# Mutants of a helical minibinder against a bacterial CENP-V/GFA domain-containing protein

The binder covers a surface of its target, a bacterial CENP-V/GFA domain-containing protein, that combines a proline- and serine-bearing loop, a band of aromatic side chains and scattered charges. The binder has two helices, and the second makes most of the starting contacts.

Target sequence: MTSQETEVFTGACGCGQVTYRMSSAPMFVHCCHCQECQKQTGSAYVLNAIIEADRVSCSGETTEHSLATPSGKGQIITRCASCGTAVFSSYLVRLGKLTYVRVGTLDNPDLCPPDAQIFTASKQAWVPLNKDIPIFENFYEFKDVWPEEAYRRLNAIFG

Starting binder sequence: SKEQMERELKDNREQYRRALKTLKRAEKLKKEGKMDKKDHTLLSHVAQEVELLKFIIWHYENQ

Structure prediction before any mutation:
Amino acid sequence: MTSQETEVFTGACGCGQVTYRMSSAPMFVHCCHCQECQKQTGSAYVLNAIIEADRVSCSGETTEHSLATPSGKGQIITRCASCGTAVFSSYLVRLGKLTYVRVGTLDNPDLCPPDAQIFTASKQAWVPLNKDIPIFENFYEFKDVWPEEAYRRLNAIFG
Amino acid sequence: SKEQMERELKDNREQYRRALKTLKRAEKLKKEGKMDKKDHTLLSHVAQEVELLKFIIWHYENQ
């Protein structure tokens, strides 16, 4: 049938022990070239799909890895307890309202192409940028970049 | 409630002030070419936190 009828946002770790589902499309997808993303993955960049935390369900045994952040709220990286694949991360841990899903762990990662290329000032030199997708050397303002629907979803999280 | 909204706003404004100070320091180090590994991690986290906090503050101010 058509791809729209089967747009199921499911994913798994490398060994299959952890599985998850997003109950909708993400609000926004980053292609992040920051040095932290490069170190966390050992790769040139990370694609993170930003979604309401209550729209993600997960099965399997995970471990959480805390990293300090300037706000004191922290970052949590969620990994498969068996194989170590990172599937989620979150910022402002005490807020608990947003989940960043690692797009490379989706069963069909082409469902979540990047909406913006960020921290390109730290980009590995060989990597070309897609001129058709907004490029930011550092970061951006949500109001200037997020589509109206995505912005409304973000607003709804806070009441 | 109005009281709850005011507490959230106060808390988020304080967090924003701290994050923005950190962001400005990280941006200065970057401009001067003096960033180390901790500074690069700091920049990516704090830039994202600043924007989230700006949004949260805007949300409560426009209720």

All structures and outcomes here are computational predictions, not laboratory measurements. Every mutation is in the binder, and each mutant is built on and compared with the reference, the best design up to that point.

## Aspartate in place of Lys37, tryptophan of Ala47, leucine of Gln48 and histidine of Lys54

On helix 2, Lys37 lies against the like-charged target Lys39, and Ala47 rests on target Phe119. Gln48 hydrogen-bonds to target Tyr91, and Lys54 forms a salt bridge with target Glu141.

The combination is predicted to be harmful. The mutant cannot be placed reliably on the target, so no single mutation can be blamed.

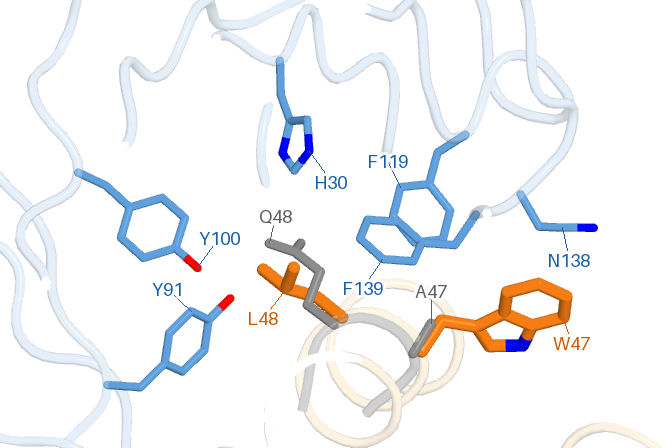
Leucine in place of Gln48 and tryptophan in place of Ala47, with old side chains gray, new ones orange and target residues, including Tyr91 and Phe119, blue. The close-ups each come from a single predicted structure, whose polar contacts are dashed; the text goes by what most predictions agree on, which may be fewer bonds.

## Glutamine in place of Lys30

Lys30, on helix 1, hydrogen-bonds to target Asn138. Computed binding goes up sharply, and this mutant becomes the reference.

Glutamine keeps that bond without the charge. Binder His45 gains a hydrogen bond to target Glu36, while binder Glu49 loses one to target Thr69. These shifts do not readily explain so large a gain.

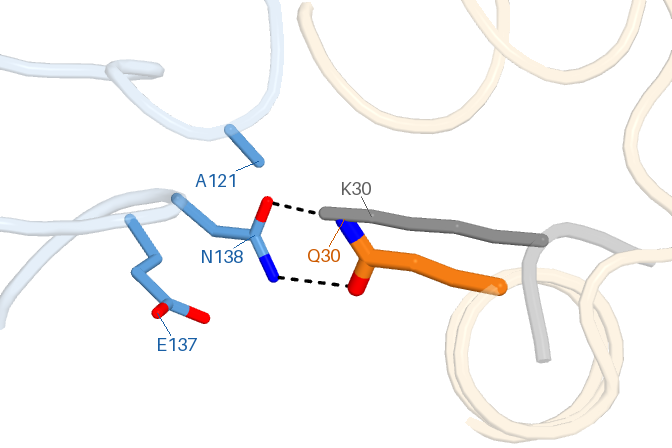
Glutamine in place of Lys30, with target Ala121, Glu137 and Asn138.

## Tyrosine in place of Met5, aspartate of His40 and Leu42, and serine of Ala47

Met5 has no lasting target contact. His40 hydrogen-bonds to target Gln35, while Leu42 and Ala47 meet target Pro70 and Phe119, respectively. The mutant scores below the reference.

Asp40 bonds to the target's Gln35 backbone and Ser122, and Asp42 and Ser47 keep their partners. Polar groups beside nonpolar rings may be costly, but the effects cannot be separated.

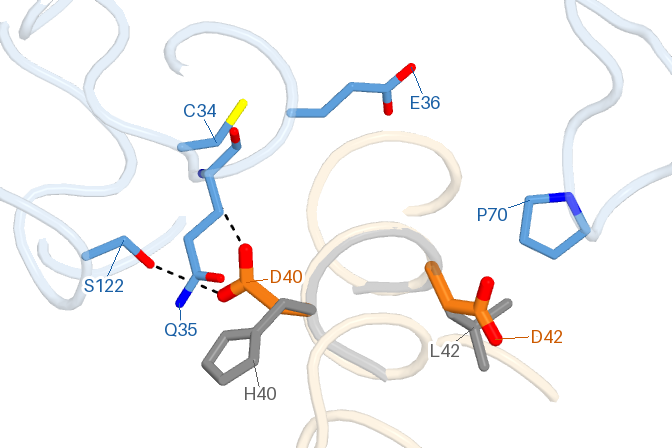
Aspartate in place of His40 and Leu42, with target Gln35, Pro70 and Ser122.

## Asparagine in place of His59

Near the end of helix 2, His59 hydrogen-bonds to the target's Asn155 and Phe158 backbone. The mutation is predicted to diminish binding.

The shorter asparagine still touches target Phe158 but makes neither bond, which probably explains the loss in this background.

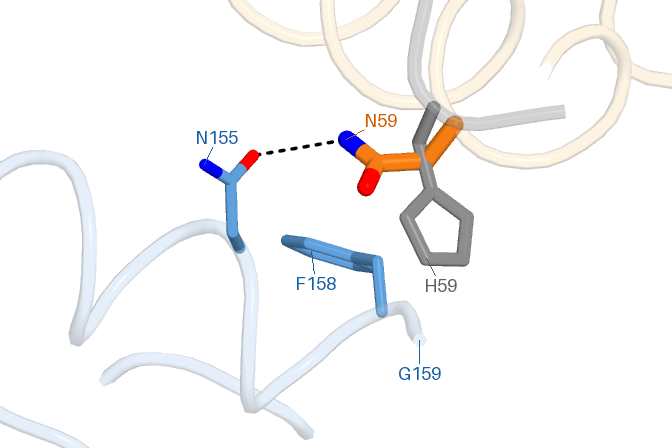
Asparagine in place of His59, with target Asn155, Phe158 and Gly159.

## Serine in place of Leu43

Leu43, on helix 2, only grazes target Phe119 and Asn138. The modelled interaction gets much weaker.

Serine remains at the fringe of target Phe119, and binder Gln48 loses its packing on that ring. Leucine may support the helix and position its neighbors, since its direct contacts seem too slight to explain the drop.

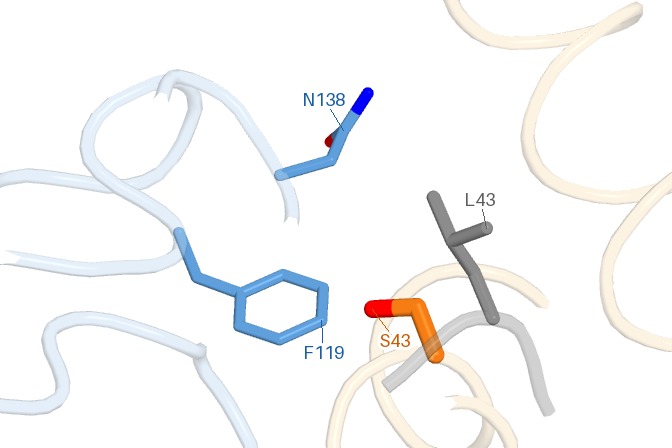
Serine in place of Leu43, with target Phe119 and Asn138.

## Tyrosine in place of Asn12

Asn12, on helix 1, makes no consistent contact with the target. The mutation is predicted to be harmless but brings no gain, so it is not kept. The ring merely brushes target Val93, presumably burying little surface.

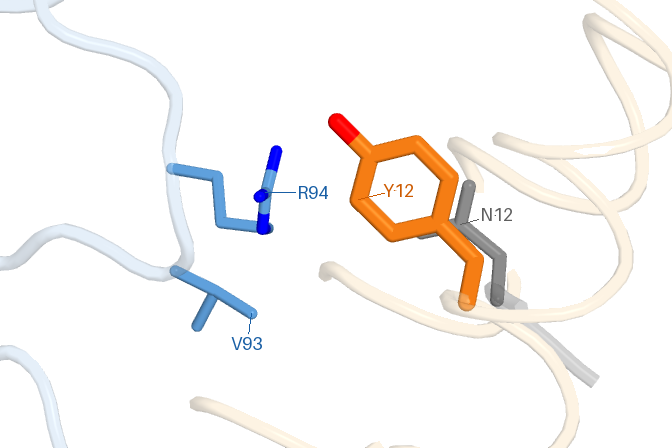
Tyrosine in place of Asn12, with target Val93 and Arg94.

## Phenylalanine in place of Leu42

Leu42, on helix 2, leans on Pro70 in a target loop. Computed binding goes down.

Phenylalanine keeps this contact, and binder Thr22 and Val46 join it, but binder His45 loses its bond to target Glu36. The bulkier ring may alter how the helices sit against the loop.

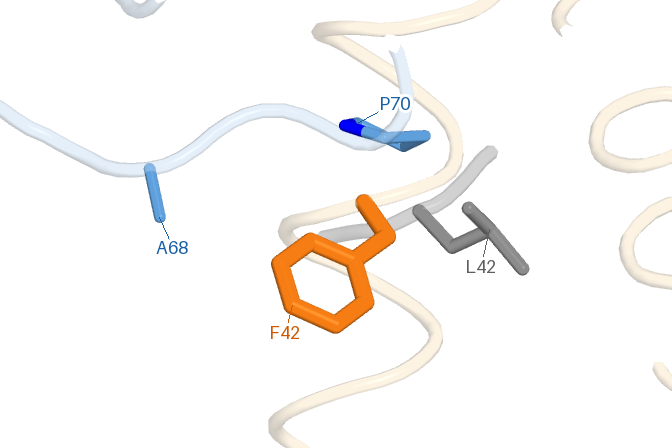
Phenylalanine in place of Leu42, with target Ala68 and Pro70.

## Valine in place of Glu8

Glu8, early in helix 1, has no steady partner on the target. The mutant scores level with the reference, which stays. Valine finds no partner either, suggesting that this charge matters little here.

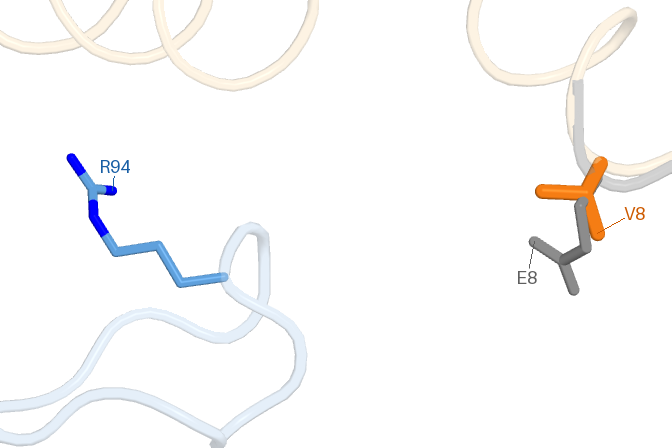
Valine in place of Glu8, with target Arg94.

## Serine in place of Gln15

Gln15, on helix 1, lightly touches target Lys73 and Val93. The mutation is predicted to be very harmful.

Serine just reaches target Ser71 and Lys73, and binder His45 switches its hydrogen bond from target Glu36 to target Tyr91. The contacts offer no clear explanation, though serine's short reach and lower helix propensity may contribute.

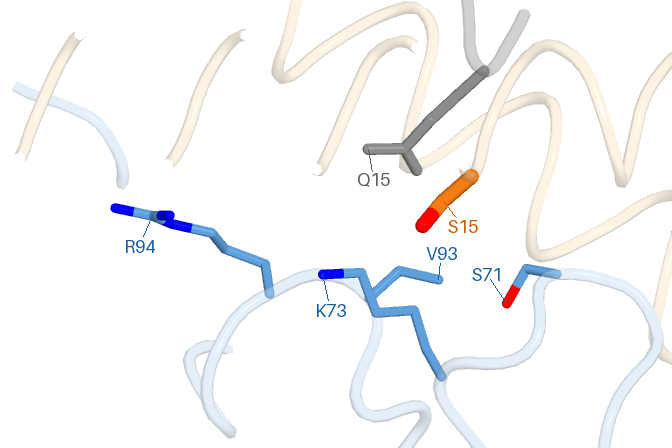
Serine in place of Gln15, with target Ser71, Lys73 and Val93.

## Aspartate in place of Leu42, alanine of Val46, glutamine of Glu51 and asparagine of His59

Leu42 rests on target Pro70, which Val46 only skims. Glu51 lies along target Phe139 to Glu141, close to the latter's like charge, and His59 bonds to target Asn155 and Phe158. Together the mutations are predicted to boost binding, and all four enter the reference.

Ala46 settles on target Pro70, and helix 1 gains contacts with the same loop. Gln51 sheds the charge and reaches target Phe142, while Asp42 and Asn59 make only faint contact. A closer fit and less repulsion may outweigh the cost that Asn59 carries alone, but no mutation can be credited individually.

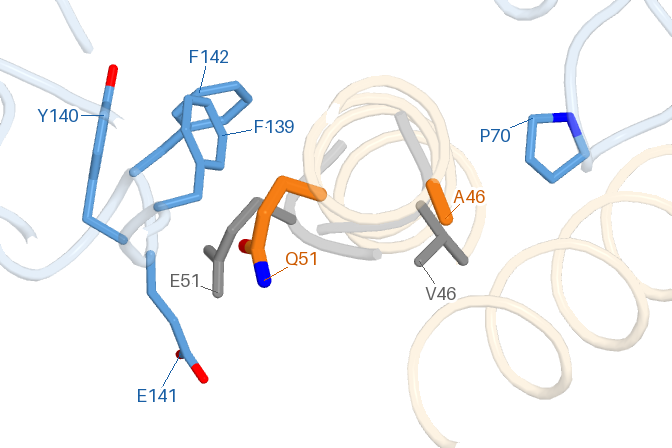
Glutamine in place of Glu51 and alanine in place of Val46, with target Pro70 and Phe139 to Phe142.

## Phenylalanine in place of Lys37

Lys37, early in helix 2, lies against target Lys39. Computed binding is essentially unchanged, and lysine stays. The ring spreads over target Gln35, Glu36 and Lys39, a polar patch that probably offers it little reward.

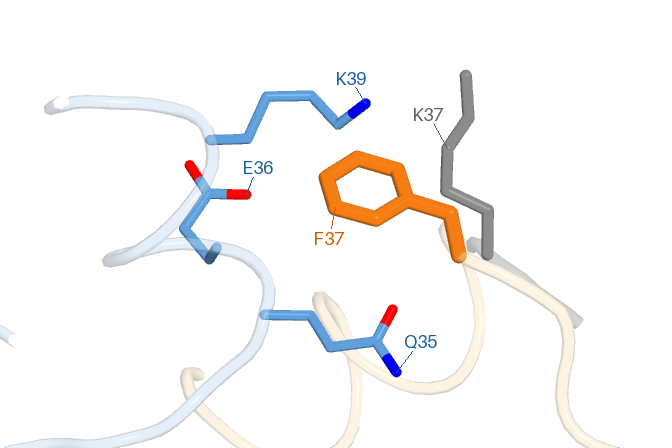
Phenylalanine in place of Lys37, with target Gln35, Glu36 and Lys39.

## Isoleucine in place of Gln51

Gln51 runs along the target loop from Phe139 to Phe142. The modelled interaction holds steady, and the reference stands. Isoleucine touches only the two phenylalanines, where nonpolar contact may make up for its narrower reach.

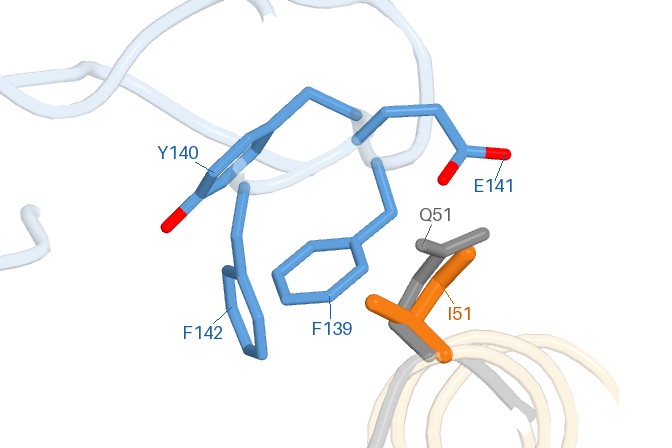
Isoleucine in place of Gln51, with target Phe139 to Phe142.

## Valine in place of Ala19, glutamate of Lys37, isoleucine of Glu49 and glycine of Leu52

Ala19 meets target Pro70 and Ser71, and Lys37 meets target Lys39. Glu49 hydrogen-bonds to target Thr69 and Ser71, while Leu52 nestles among target Tyr91, Val93, Arg94 and Phe142. This mutant scores below the reference.

Val19 keeps its contacts and Glu37 gains a salt bridge to target Lys39. However, Ile49 cannot make the loop hydrogen bonds, and Gly52 gives up most of leucine's packing. These losses probably outweigh the new charge pair.

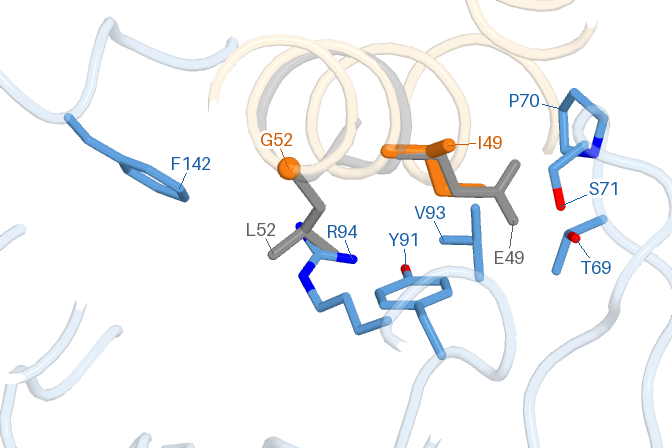
Isoleucine in place of Glu49 and glycine in place of Leu52, with target Thr69, Ser71, Tyr91 and Phe142.

## Methionine in place of Gln15

Gln15 now lies against target Lys73. The mutation is predicted to be harmless, without improving on the reference, and is not kept.

Methionine contacts target Ser71 and Lys73. Set beside the serine result, this suggests that length or helix preference matters more than the amide.

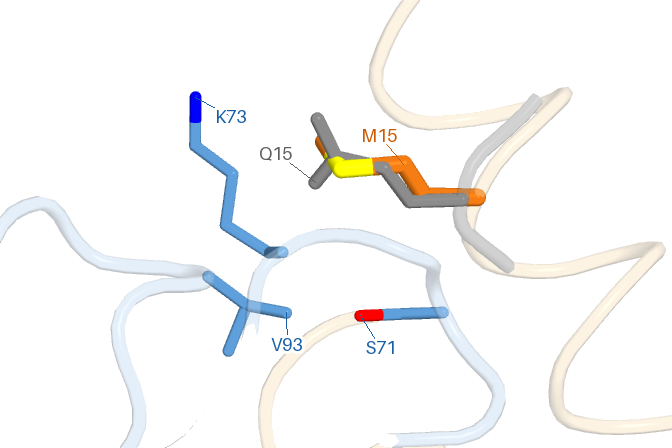
Methionine in place of Gln15, with target Ser71, Lys73 and Val93.

## Valine in place of Phe55

Phe55, on helix 2, presses against Tyr151, Leu154, Asn155 and Phe158 of the target's last helix. The modelled interaction gets stronger, and valine is carried forward.

Valine retains only target Leu154 and Phe158. Elsewhere, binder Asn59 bonds to target Asn155, binder Ile56 reaches target Val93, and binder Glu8 pairs with target Arg94. The smaller side chain may let the binder settle closer.

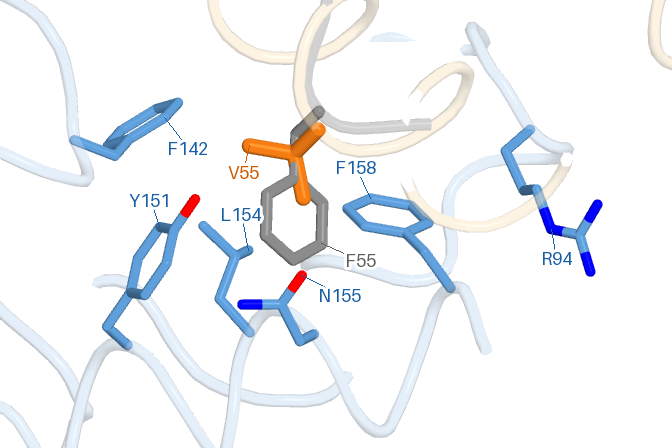
Valine in place of Phe55, with target Tyr151, Leu154, Asn155 and Phe158.

## Glutamate in place of Gln51

This mutation restores the starting residue where Gln51 contacts target Phe139 to Phe142. Computed binding hardly moves, and glutamine stays.

Glutamate covers the same residues despite its like charge near target Glu141, and binder Glu8 loses its salt bridge. Neither electrostatic effect appears decisive, which argues against charge removal alone explaining the earlier four-mutation gain.

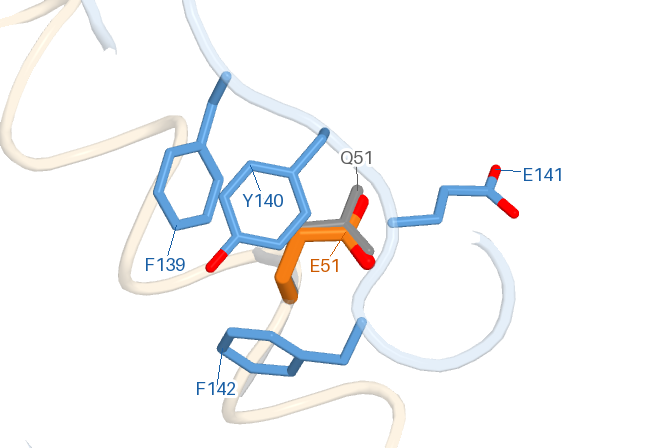
Glutamate in place of Gln51, with target Phe139 to Phe142.

## Leucine in place of Ala46, methionine of Glu49, valine of Ile56 and phenylalanine of Gln63

Ala46 sits on target Pro70, and Glu49 bonds to target Thr69 and Ser71. Ile56 contacts target Val93, Arg94 and Phe158, while the terminal Gln63 grazes the target's chain end. The set is predicted to diminish binding greatly.

Leu46 leaves the proline, Met49 retains only target Tyr91, Val56 meets target Leu95 and Phe158, and Phe63 has no stable partner. Binder Arg18 and Ala19 also lose target Ser71. Added bulk and missing hydrogen bonds may together loosen the grip on this loop.

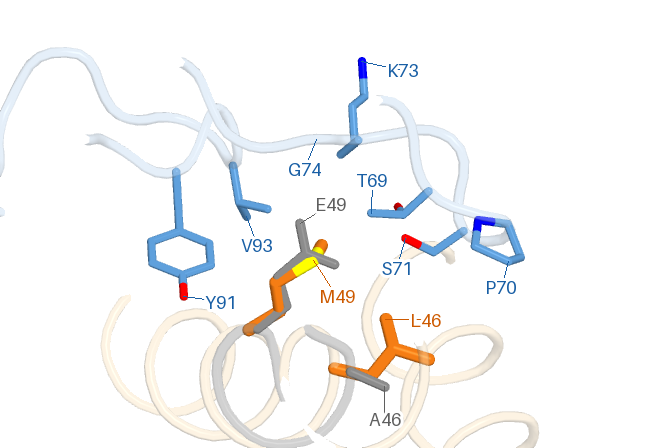
Methionine in place of Glu49 and leucine in place of Ala46, with target Thr69, Pro70, Ser71 and Tyr91.

## Leucine in place of Arg18, asparagine of His45, proline of Leu53 and arginine of Ile56

Arg18 touches target Ser71, and His45 hydrogen-bonds to target Tyr91. Leu53 and Ile56 cover target Val93, with Ile56 also reaching target Arg94 and Phe158. Computed binding goes down.

Leu18 and Pro53 keep their partners, and Asn45 bonds to target Glu36, Gln75 and Tyr91, but Arg56 retains only target Phe158. Proline may distort helix 2 enough to outweigh the added bonds, although its effect is not isolated.

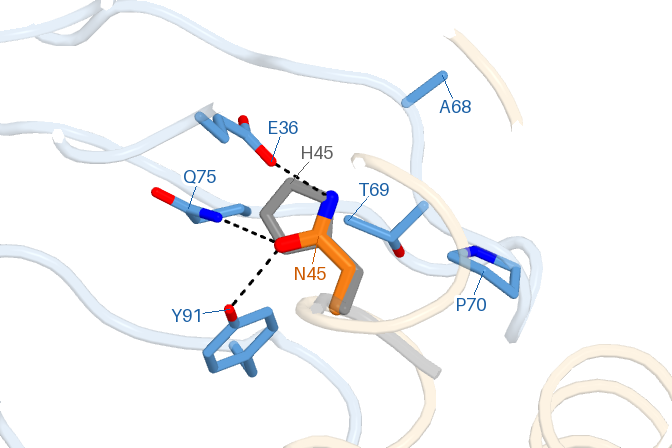
Asparagine in place of His45, with target Glu36, Gln75 and Tyr91.

## The final design and what this target favors

The best design is the mutant that introduces Val55, which also carries Gln30, Asp42, Ala46, Gln51 and Asn59. It scores far above the start, and its interface is predicted with confidence.

Final binder sequence: SKEQMERELKDNREQYRRALKTLKRAEKLQKEGKMDKKDHTDLSHAAQEVQLLKVIIWNYENQ

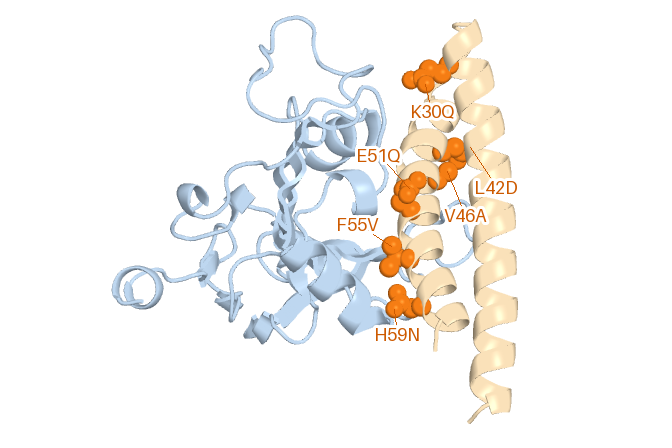
The final complex, with the target pale blue, the binder pale orange and side chains that differ from the start as orange spheres.

The predictions favor a helix with a hydrogen-bonding center: binder Glu49 facing target Thr69 and Ser71, and binder His45 and Gln48 facing target Tyr91. Around these, small binder residues at 46 and 47 fit against target Pro70 and Phe119, while nonpolar ones at 52, 53 and 56 cover target Val93 and the nearby aromatic rings. Support for these positions comes from contacts and combined mutations.

Single mutations give firmer guidance. On the binder, the predictions favor glutamine over lysine at 30, valine over phenylalanine at 55, leucine at 43, and a long side chain such as glutamine or methionine at 15. Positions 8, 12, 37 and 51 tolerate the replacements tried singly.

The predictions disfavor serine at binder positions 15 and 43, phenylalanine at 42, and asparagine at 59 when introduced alone. They also disfavor combinations that strip the hydrogen bonds of Gln48 or Glu49 or put glycine or proline in helix 2. On this surface, overall fit appears to matter more than the extent of any one residue's contacts.